Mutating an antibody Fv against a type II secretion system chaperone

The target is a type II secretion system chaperone protein, or possibly one domain of it: MTQIYDASPKELAAMAQRYLRDGILSRATYCYERLMYLGCLRRTGYLRLALVYTKQGKDNAAERVLNRYRAIYKY

The starting Fv is: VH: QVQLQESGPGLVAPSQSLSITCTVSGFSLTDYSVNWVRQPPGKGLEWLGMIYSSGSTYYNSALKSRLSISKDNSKSQVFLKMNSLHTDDTARYYCARRDYGFMGYWGQGTTVTVSS VL: DIVLTQSPASLSASVGETVTITCRASGNVDNVVAWYQQKQGKSPQLLVYYASRLADGVPSRFSGSGSGTQYSLKINSLQPDDFGSYYCQHSYYLTSTFGGGTKLEIK

The site is mostly helical, with hydrophobic Leu47, Leu51 and Leu66, acidic Asp59 and Glu63, and basic Arg48, Lys55 and Arg70. Binder residues are marked VH or VL, unmarked residues are the target's, and numbering runs sequentially along each chain. All structures and binding outcomes here are computer predictions, not measurements. Each mutant is built on and compared with the working design, the best so far.

What does VH Tyr100→Arg do, replacing a CDR-H3 ring that lies against Lys55, Gln56 and Gly57? Predicted affinity rises, and this becomes the working design. The arginine packs only on Lys55, while VL Tyr93 gains contact with Leu66 and Tyr69, so the benefit may be indirect.

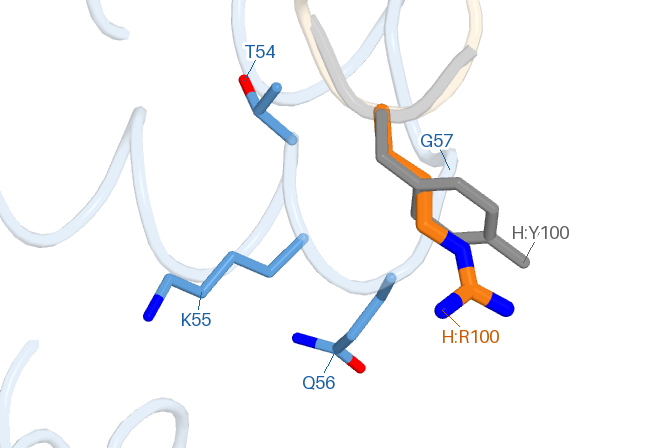
VH Tyr100→Arg beside Lys55, Gln56 and Gly57, with the old side chain gray, the new one orange and target residues blue. Dashes in these pictures mark polar contacts in a single prediction; the discussion ignores those that don't recur across predictions.

How does VH Tyr52→Asp/VH Tyr58→Asp/VL Asp30→Leu/VL Tyr93→Thr fare? Both VH tyrosines contact Glu63, the aspartate forms a salt bridge with Arg48, and VL Tyr93 touches Leu47, Leu66 and Tyr69. The modelled interaction gets far weaker, and no reliable pose emerges. New acids near Glu63 and the removed salt bridge are plausible causes.

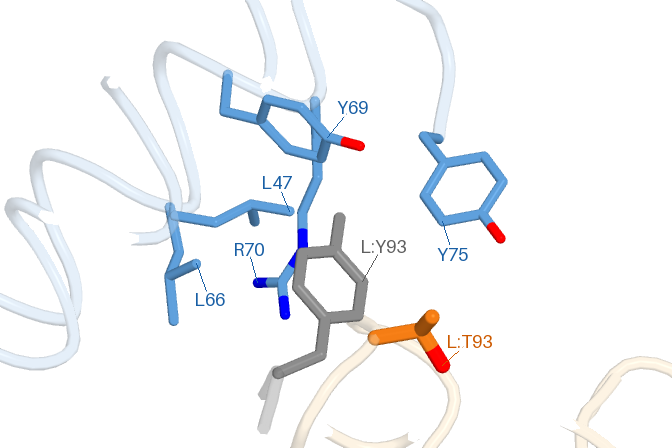
VL Tyr93→Thr near Leu47, Leu66 and Tyr69.

What about VH Tyr58→His/VL Tyr93→His/VL Leu94→Phe? VH Tyr58 hydrogen-bonds to Glu63 and Asn67, VL Tyr93 covers Leu47, Leu66 and Tyr69, and VL Leu94 meets Leu66 and Arg70. Predicted affinity falls. VH His58 only grazes Glu63 and Arg70, VL His93 retains just Leu47, and VL Phe94 rests on Glu63 and Leu66. Lost hydrogen bonds and thinner packing probably contribute.

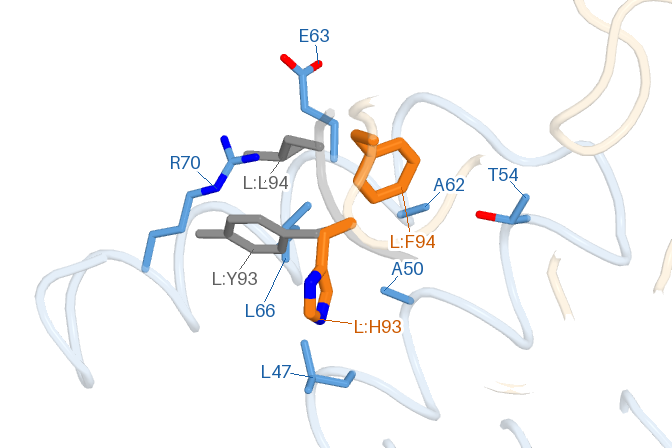
VL Tyr93→His/VL Leu94→Phe near Leu47, Glu63 and Leu66.

What comes of VH Tyr52→Lys/VH Arg98→Lys/VL Tyr50→Phe? The original residues respectively touch Asp59 and Glu63, pair with Asp59, and lean on Leu51 and Lys55. These mutations are expected to reduce affinity greatly. Without a dependable pose, the loss of the VH Tyr52 ring is only one possible reason.

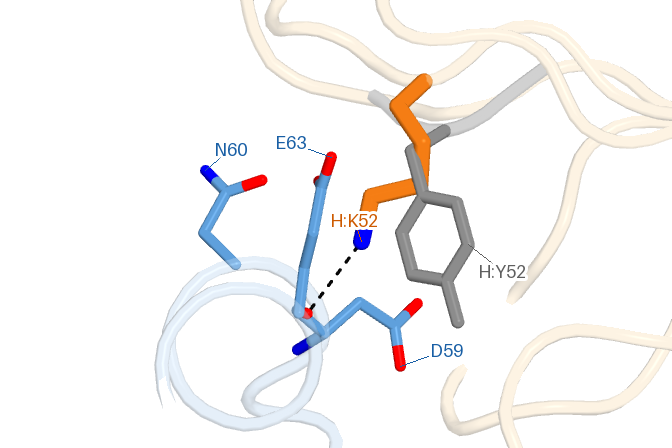
VH Tyr52→Lys beside Asp59, Asn60 and Glu63.

And VH Gly101→Ile/VL Asp30→Asn/VL Tyr50→Leu/VL Tyr93→Trp? The glycine brushes Thr54, the aspartate pairs with Arg48, and the tyrosines together cover Leu47, Leu51, Lys55, Leu66 and Tyr69. Predicted affinity falls steeply, leaving the binder's placement uncertain. Added bulk may crowd the interface, and asparagine cannot form the salt bridge.

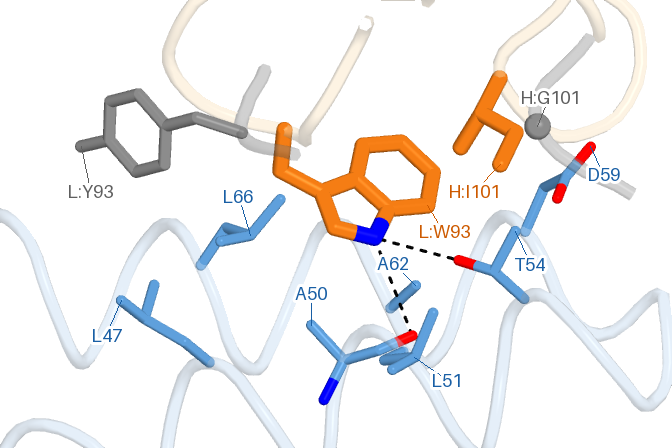
VL Tyr93→Trp/VH Gly101→Ile near Leu47, Thr54 and Leu66.

What happens with VH Ser54→Leu/VH Tyr58→Phe/VL Val29→Ile? Both CDR-H2 residues hydrogen-bond to Glu63, the tyrosine also to Asn67, while the valine has no lasting target contact. The modelled interaction gets stronger, and all three mutations are kept. VH Leu54 lies across Asn60, Glu63 and Arg64, and its backbone, with those of VH Gly55 and VH Ser56, bonds to Glu63. VH Phe58 settles on Leu66 and Arg70, while VL Ile29 stays off the target. Nonpolar packing and backbone bonds seem to outweigh the contacts lost, including those of VL Tyr93 with Leu66 and Tyr69, though no single mutation can be credited.

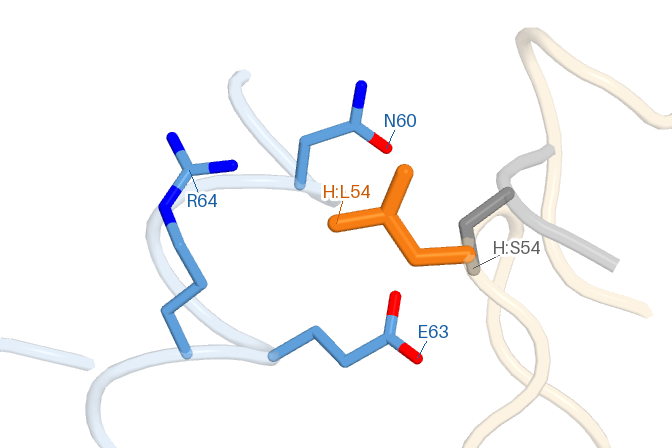
VH Ser54→Leu beside Asn60, Glu63 and Arg64.

Where does VH Leu54→Phe/VH Ser56→Lys/VH Arg100→Tyr/VL Leu94→Ser lead? VH Leu54 spans Asn60, Glu63 and Arg64, the serine bonds to Glu63 and Asn67, the arginine to the Lys55 backbone, and VL Leu94 touches Leu66, Tyr69 and Tyr75. Predicted affinity drops sharply, with no trustworthy pose. Disturbing several anchors together may be responsible.

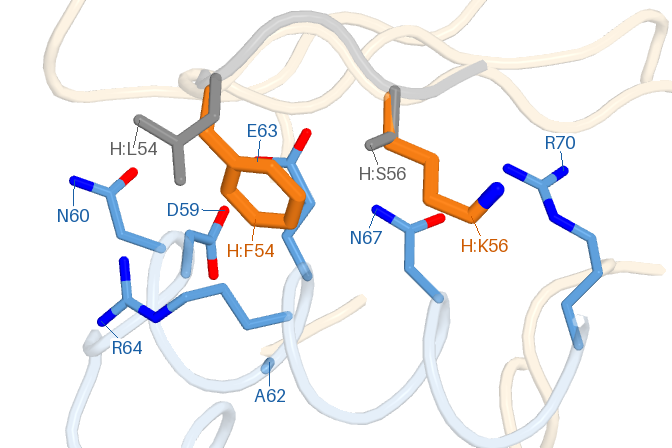
VH Leu54→Phe/VH Ser56→Lys, overlaid on the earlier pose, near Asn60, Glu63 and Asn67.

What does VH Tyr52→Phe do alone, where tyrosine touches Asp59, Glu63 and Leu66? Predicted affinity is essentially unchanged, and the working design keeps tyrosine. Phenylalanine retains Glu63 and Leu66 but not Asp59, suggesting that the hydroxyl adds little.

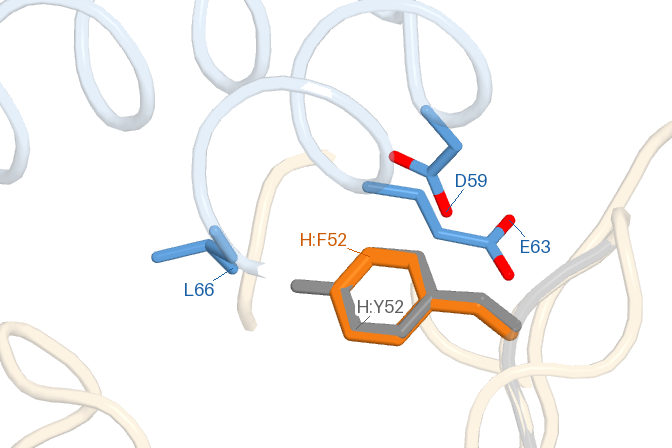
VH Tyr52→Phe beside Asp59, Glu63 and Leu66.

How about VH Gly55→Ala/VH Phe58→Tyr/VL Asp30→Tyr/VL Leu94→Tyr? The glycine backbone bonds to Glu63, the phenylalanine meets Leu66 and Arg70, the aspartate pairs with Arg48, and the leucine touches Leu66, Tyr69 and Tyr75. The modelled interaction gets much weaker. VH Ala55 keeps its bond, but VH Tyr58 holds only Arg70, VL Tyr30 makes no stable contact, and VL Tyr94 moves to Leu47. Losing both the salt bridge and packing around Leu66 is a likely cause.

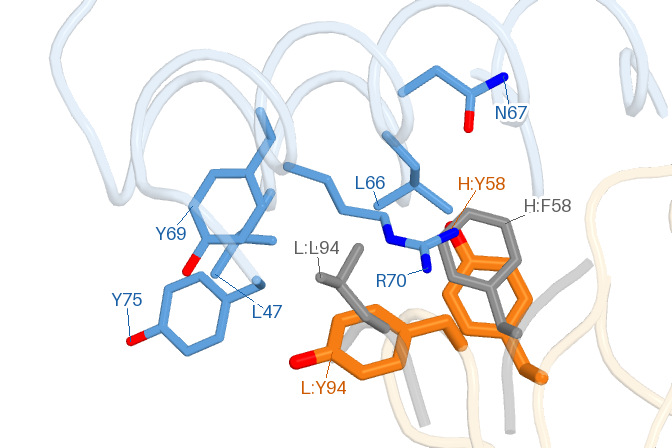
VL Leu94→Tyr/VH Phe58→Tyr near Leu47, Leu66 and Arg70.

What follows from VH Leu54→Tyr/VH Arg100→Tyr/VL Tyr50→Gln? The leucine covers Asn60, Glu63 and Arg64, and the other two contact Lys55. This combination is expected to reduce affinity. VH Tyr54 misses Arg64, VH Tyr100 rests on Gln56 and Gly57, and VL Gln50 bonds to the Lys55 backbone. VL Asp30 trades its Arg48 salt bridge for a backbone hydrogen bond with Lys55, perhaps a poor exchange.

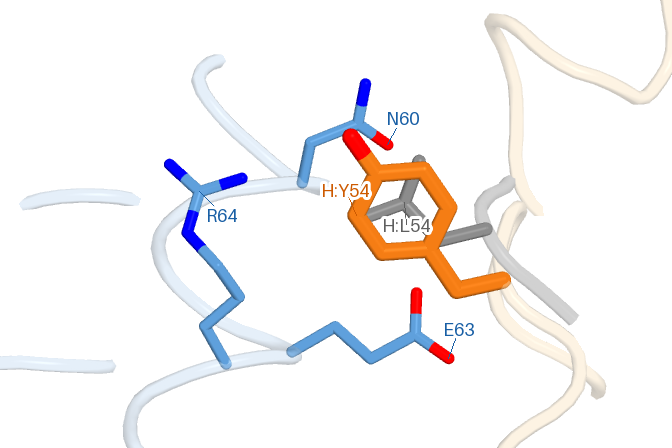
VH Leu54→Tyr beside Asn60, Glu63 and Arg64.

How does VH Tyr52→Leu/VH Leu54→Phe/VH Ser56→Thr/VH Arg100→Tyr compare? The first three residues gather around Glu63, and the arginine bonds to the Lys55 backbone. There is a large fall in predicted affinity, and the pose is unresolved. Reshaping so much of CDR-H2 may spoil its fit against the helix.

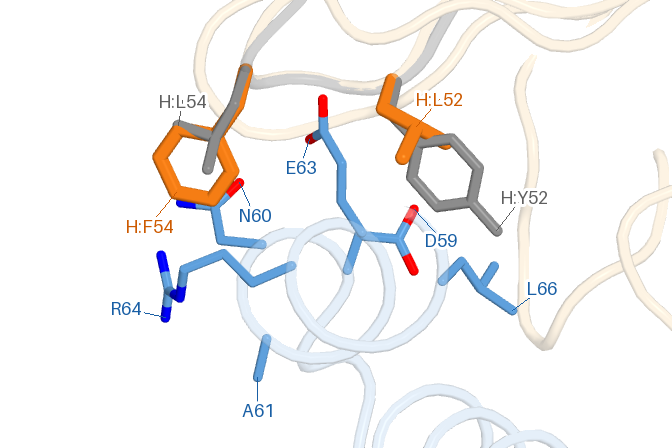
VH Leu54→Phe/VH Tyr52→Leu, overlaid on the earlier pose, near Asn60, Glu63 and Leu66.

What of VH Ser53→Gly/VH Leu54→Met/VH Gly55→Ser? The serine bonds to Asn60, the leucine covers Asn60, Glu63 and Arg64, and the glycine backbone bonds to Glu63. The modelled interaction weakens greatly. VH Gly53 makes only glancing contacts and VH Met54 packs on Asn60 alone, although it and VH Ser55 keep backbone bonds to Glu63. The binder shifts, losing bonds to Asn67 and Arg70 and the contact of VH Phe58 with Leu66. Relocating a glycine may alter the loop's preferred shape.

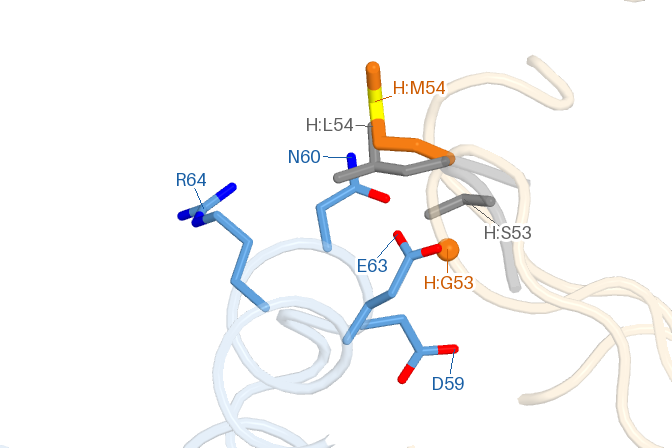
VH Leu54→Met/VH Ser53→Gly near Asp59, Asn60 and Glu63.

What is the effect of VH Asp31→Ser/VH Ser33→Pro/VL Val33→Leu/VL Ala55→Lys? Only VH Ser33, in CDR-H1, consistently touches the target, through a hydrogen bond to Asp59. The set is expected to enhance affinity and joins the working design. The proline packs against Asp59, VH Ser31 skims it, and neither VL residue engages the target. VH Arg98 loses its Asp59 salt bridge, VH Tyr52 its Asp59 packing, and VH Ser53 its Asn60 bond, so the contacts do not readily explain the gain.

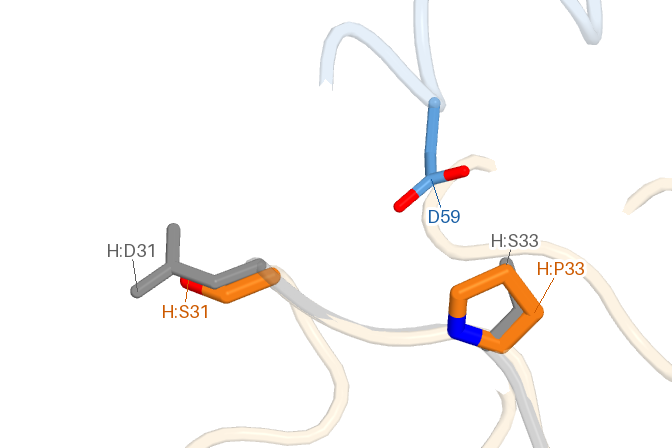
VH Ser33→Pro/VH Asp31→Ser beside Asp59.

What does VH Tyr52→Gln/VL Asn28→Arg/VL Leu94→Met bring? The tyrosine rests on Glu63 and Leu66, the asparagine grazes Arg48, and the leucine sits among Leu66, Tyr69, Arg70 and Tyr75. Predicted affinity falls a long way, and no clear pose results. Lost ring packing or repulsion from Arg48 could contribute.

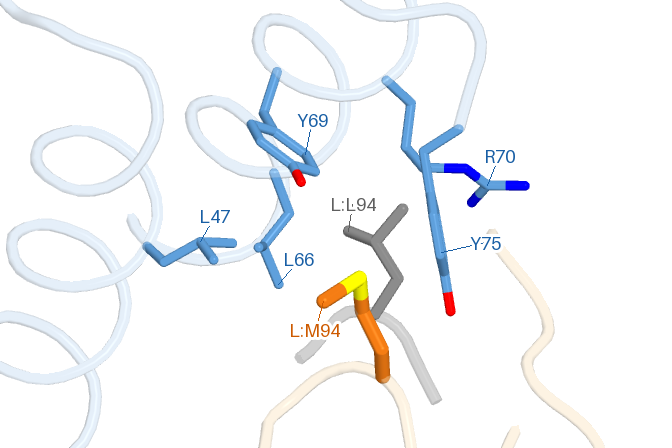
VL Leu94→Met near Leu66, Tyr69, Arg70 and Tyr75.

And VH Leu54→Trp/VH Ser56→Asn/VH Gly101→Leu/VL Asp30→Glu? The leucine and serine both hold Glu63, the glycine brushes Thr54, and the aspartate pairs with Arg48. The modelled interaction becomes far weaker, with no convincing placement. Every replacement is larger, so crowding is plausible.

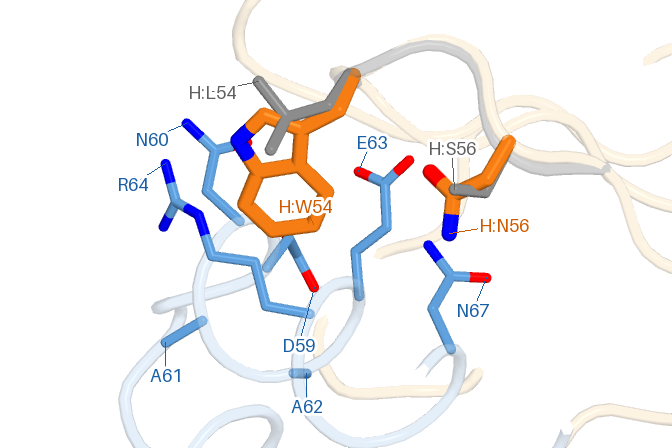
VH Leu54→Trp/VH Ser56→Asn, overlaid on the earlier pose, near Glu63, Arg64 and Asn67.

How does VH Leu54→Ala/VH Arg98→Tyr/VL Tyr50→Leu turn out? The leucine spans Asn60, Glu63 and Arg64, the arginine now just reaches Thr54, and the tyrosine lies on Lys55. A large reduction in affinity is expected. The pose is unreliable, but the two smaller side chains may give up useful packing.

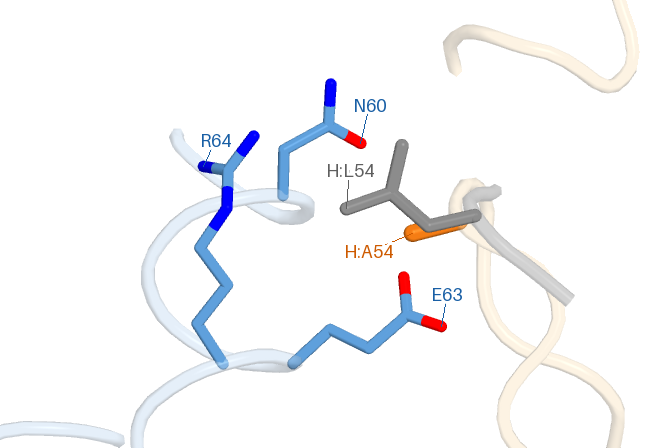
VH Leu54→Ala, overlaid on the earlier pose, near Asn60, Glu63 and Arg64.

What does VH Leu54→Asp do by itself, at that same patch of Asn60, Glu63 and Arg64? Predicted affinity falls sharply, and no credible pose remains. Aspartate probably sacrifices nonpolar packing while placing a negative charge beside Glu63.

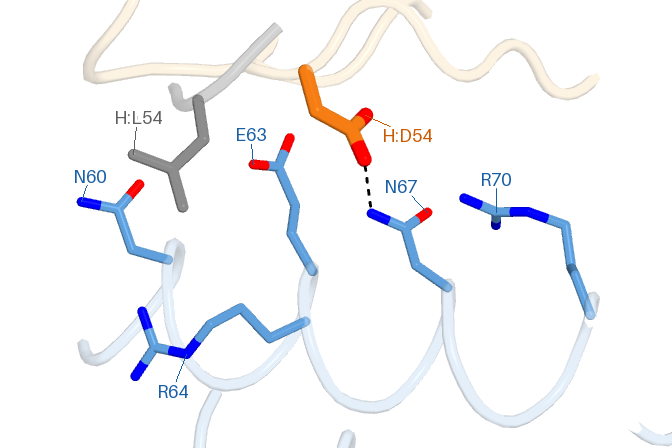
VH Leu54→Asp beside Asn60, Glu63 and Arg64.

The best design overall carries VH Asp31→Ser/VH Ser33→Pro/VH Ser54→Leu/VH Tyr58→Phe/VH Tyr100→Arg and VL Val29→Ile/VL Val33→Leu/VL Ala55→Lys. Its interface is confidently modelled, and its predicted affinity is far above that of the starting Fv. Its sequence is: VH: QVQLQESGPGLVAPSQSLSITCTVSGFSLTSYPVNWVRQPPGKGLEWLGMIYSLGSTFYNSALKSRLSISKDNSKSQVFLKMNSLHTDDTARYYCARRDRGFMGYWGQGTTVTVSS VL: DIVLTQSPASLSASVGETVTITCRASGNIDNVLAWYQQKQGKSPQLLVYYASRLKDGVPSRFSGSGSGTQYSLKINSLQPDDFGSYYCQHSYYLTSTFGGGTKLEIK

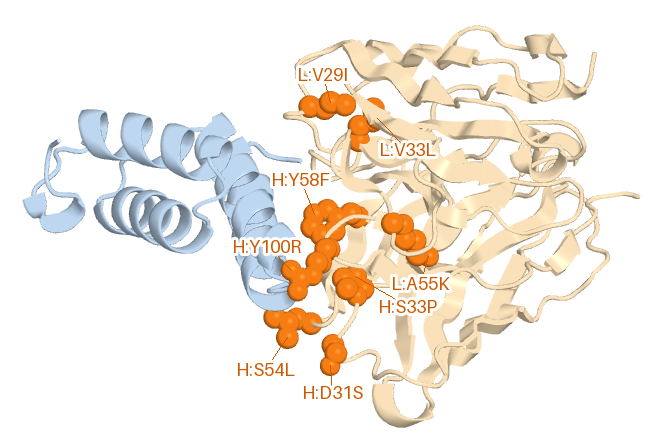
The final complex, with the target pale blue, the binder pale orange and side chains that differ from the start as orange spheres.

What does this target want from a binder? The predictions favor a CDR-H2 fitted closely around Glu63, with backbone hydrogen bonds from VH Leu54, VH Gly55 and VH Ser56, the serine also reaching Asn67. They favor leucine at VH position 54, either tyrosine or phenylalanine at VH position 52, and nonpolar cover for Leu66 and Arg70 from VH Phe58 and VL Leu94. Around this core, VH Pro33 meets Asp59, VH Arg100 and VL Tyr50 hold Lys55, acidic VL Asp30 pairs with Arg48, and VL Val32, VL Tyr92 and VL Tyr93 cover Leu47 and Leu51.

The clearest thing to avoid is aspartate at VH position 54, and arginine is preferred over tyrosine at VH position 100. The predictions also disfavor large rings at VH position 54, nonaromatic residues at VH position 52, bulk in place of VH Gly101, and replacing VH Ser56, VL Asp30 or VL Leu94, though these warnings rest on combined mutations and are less certain.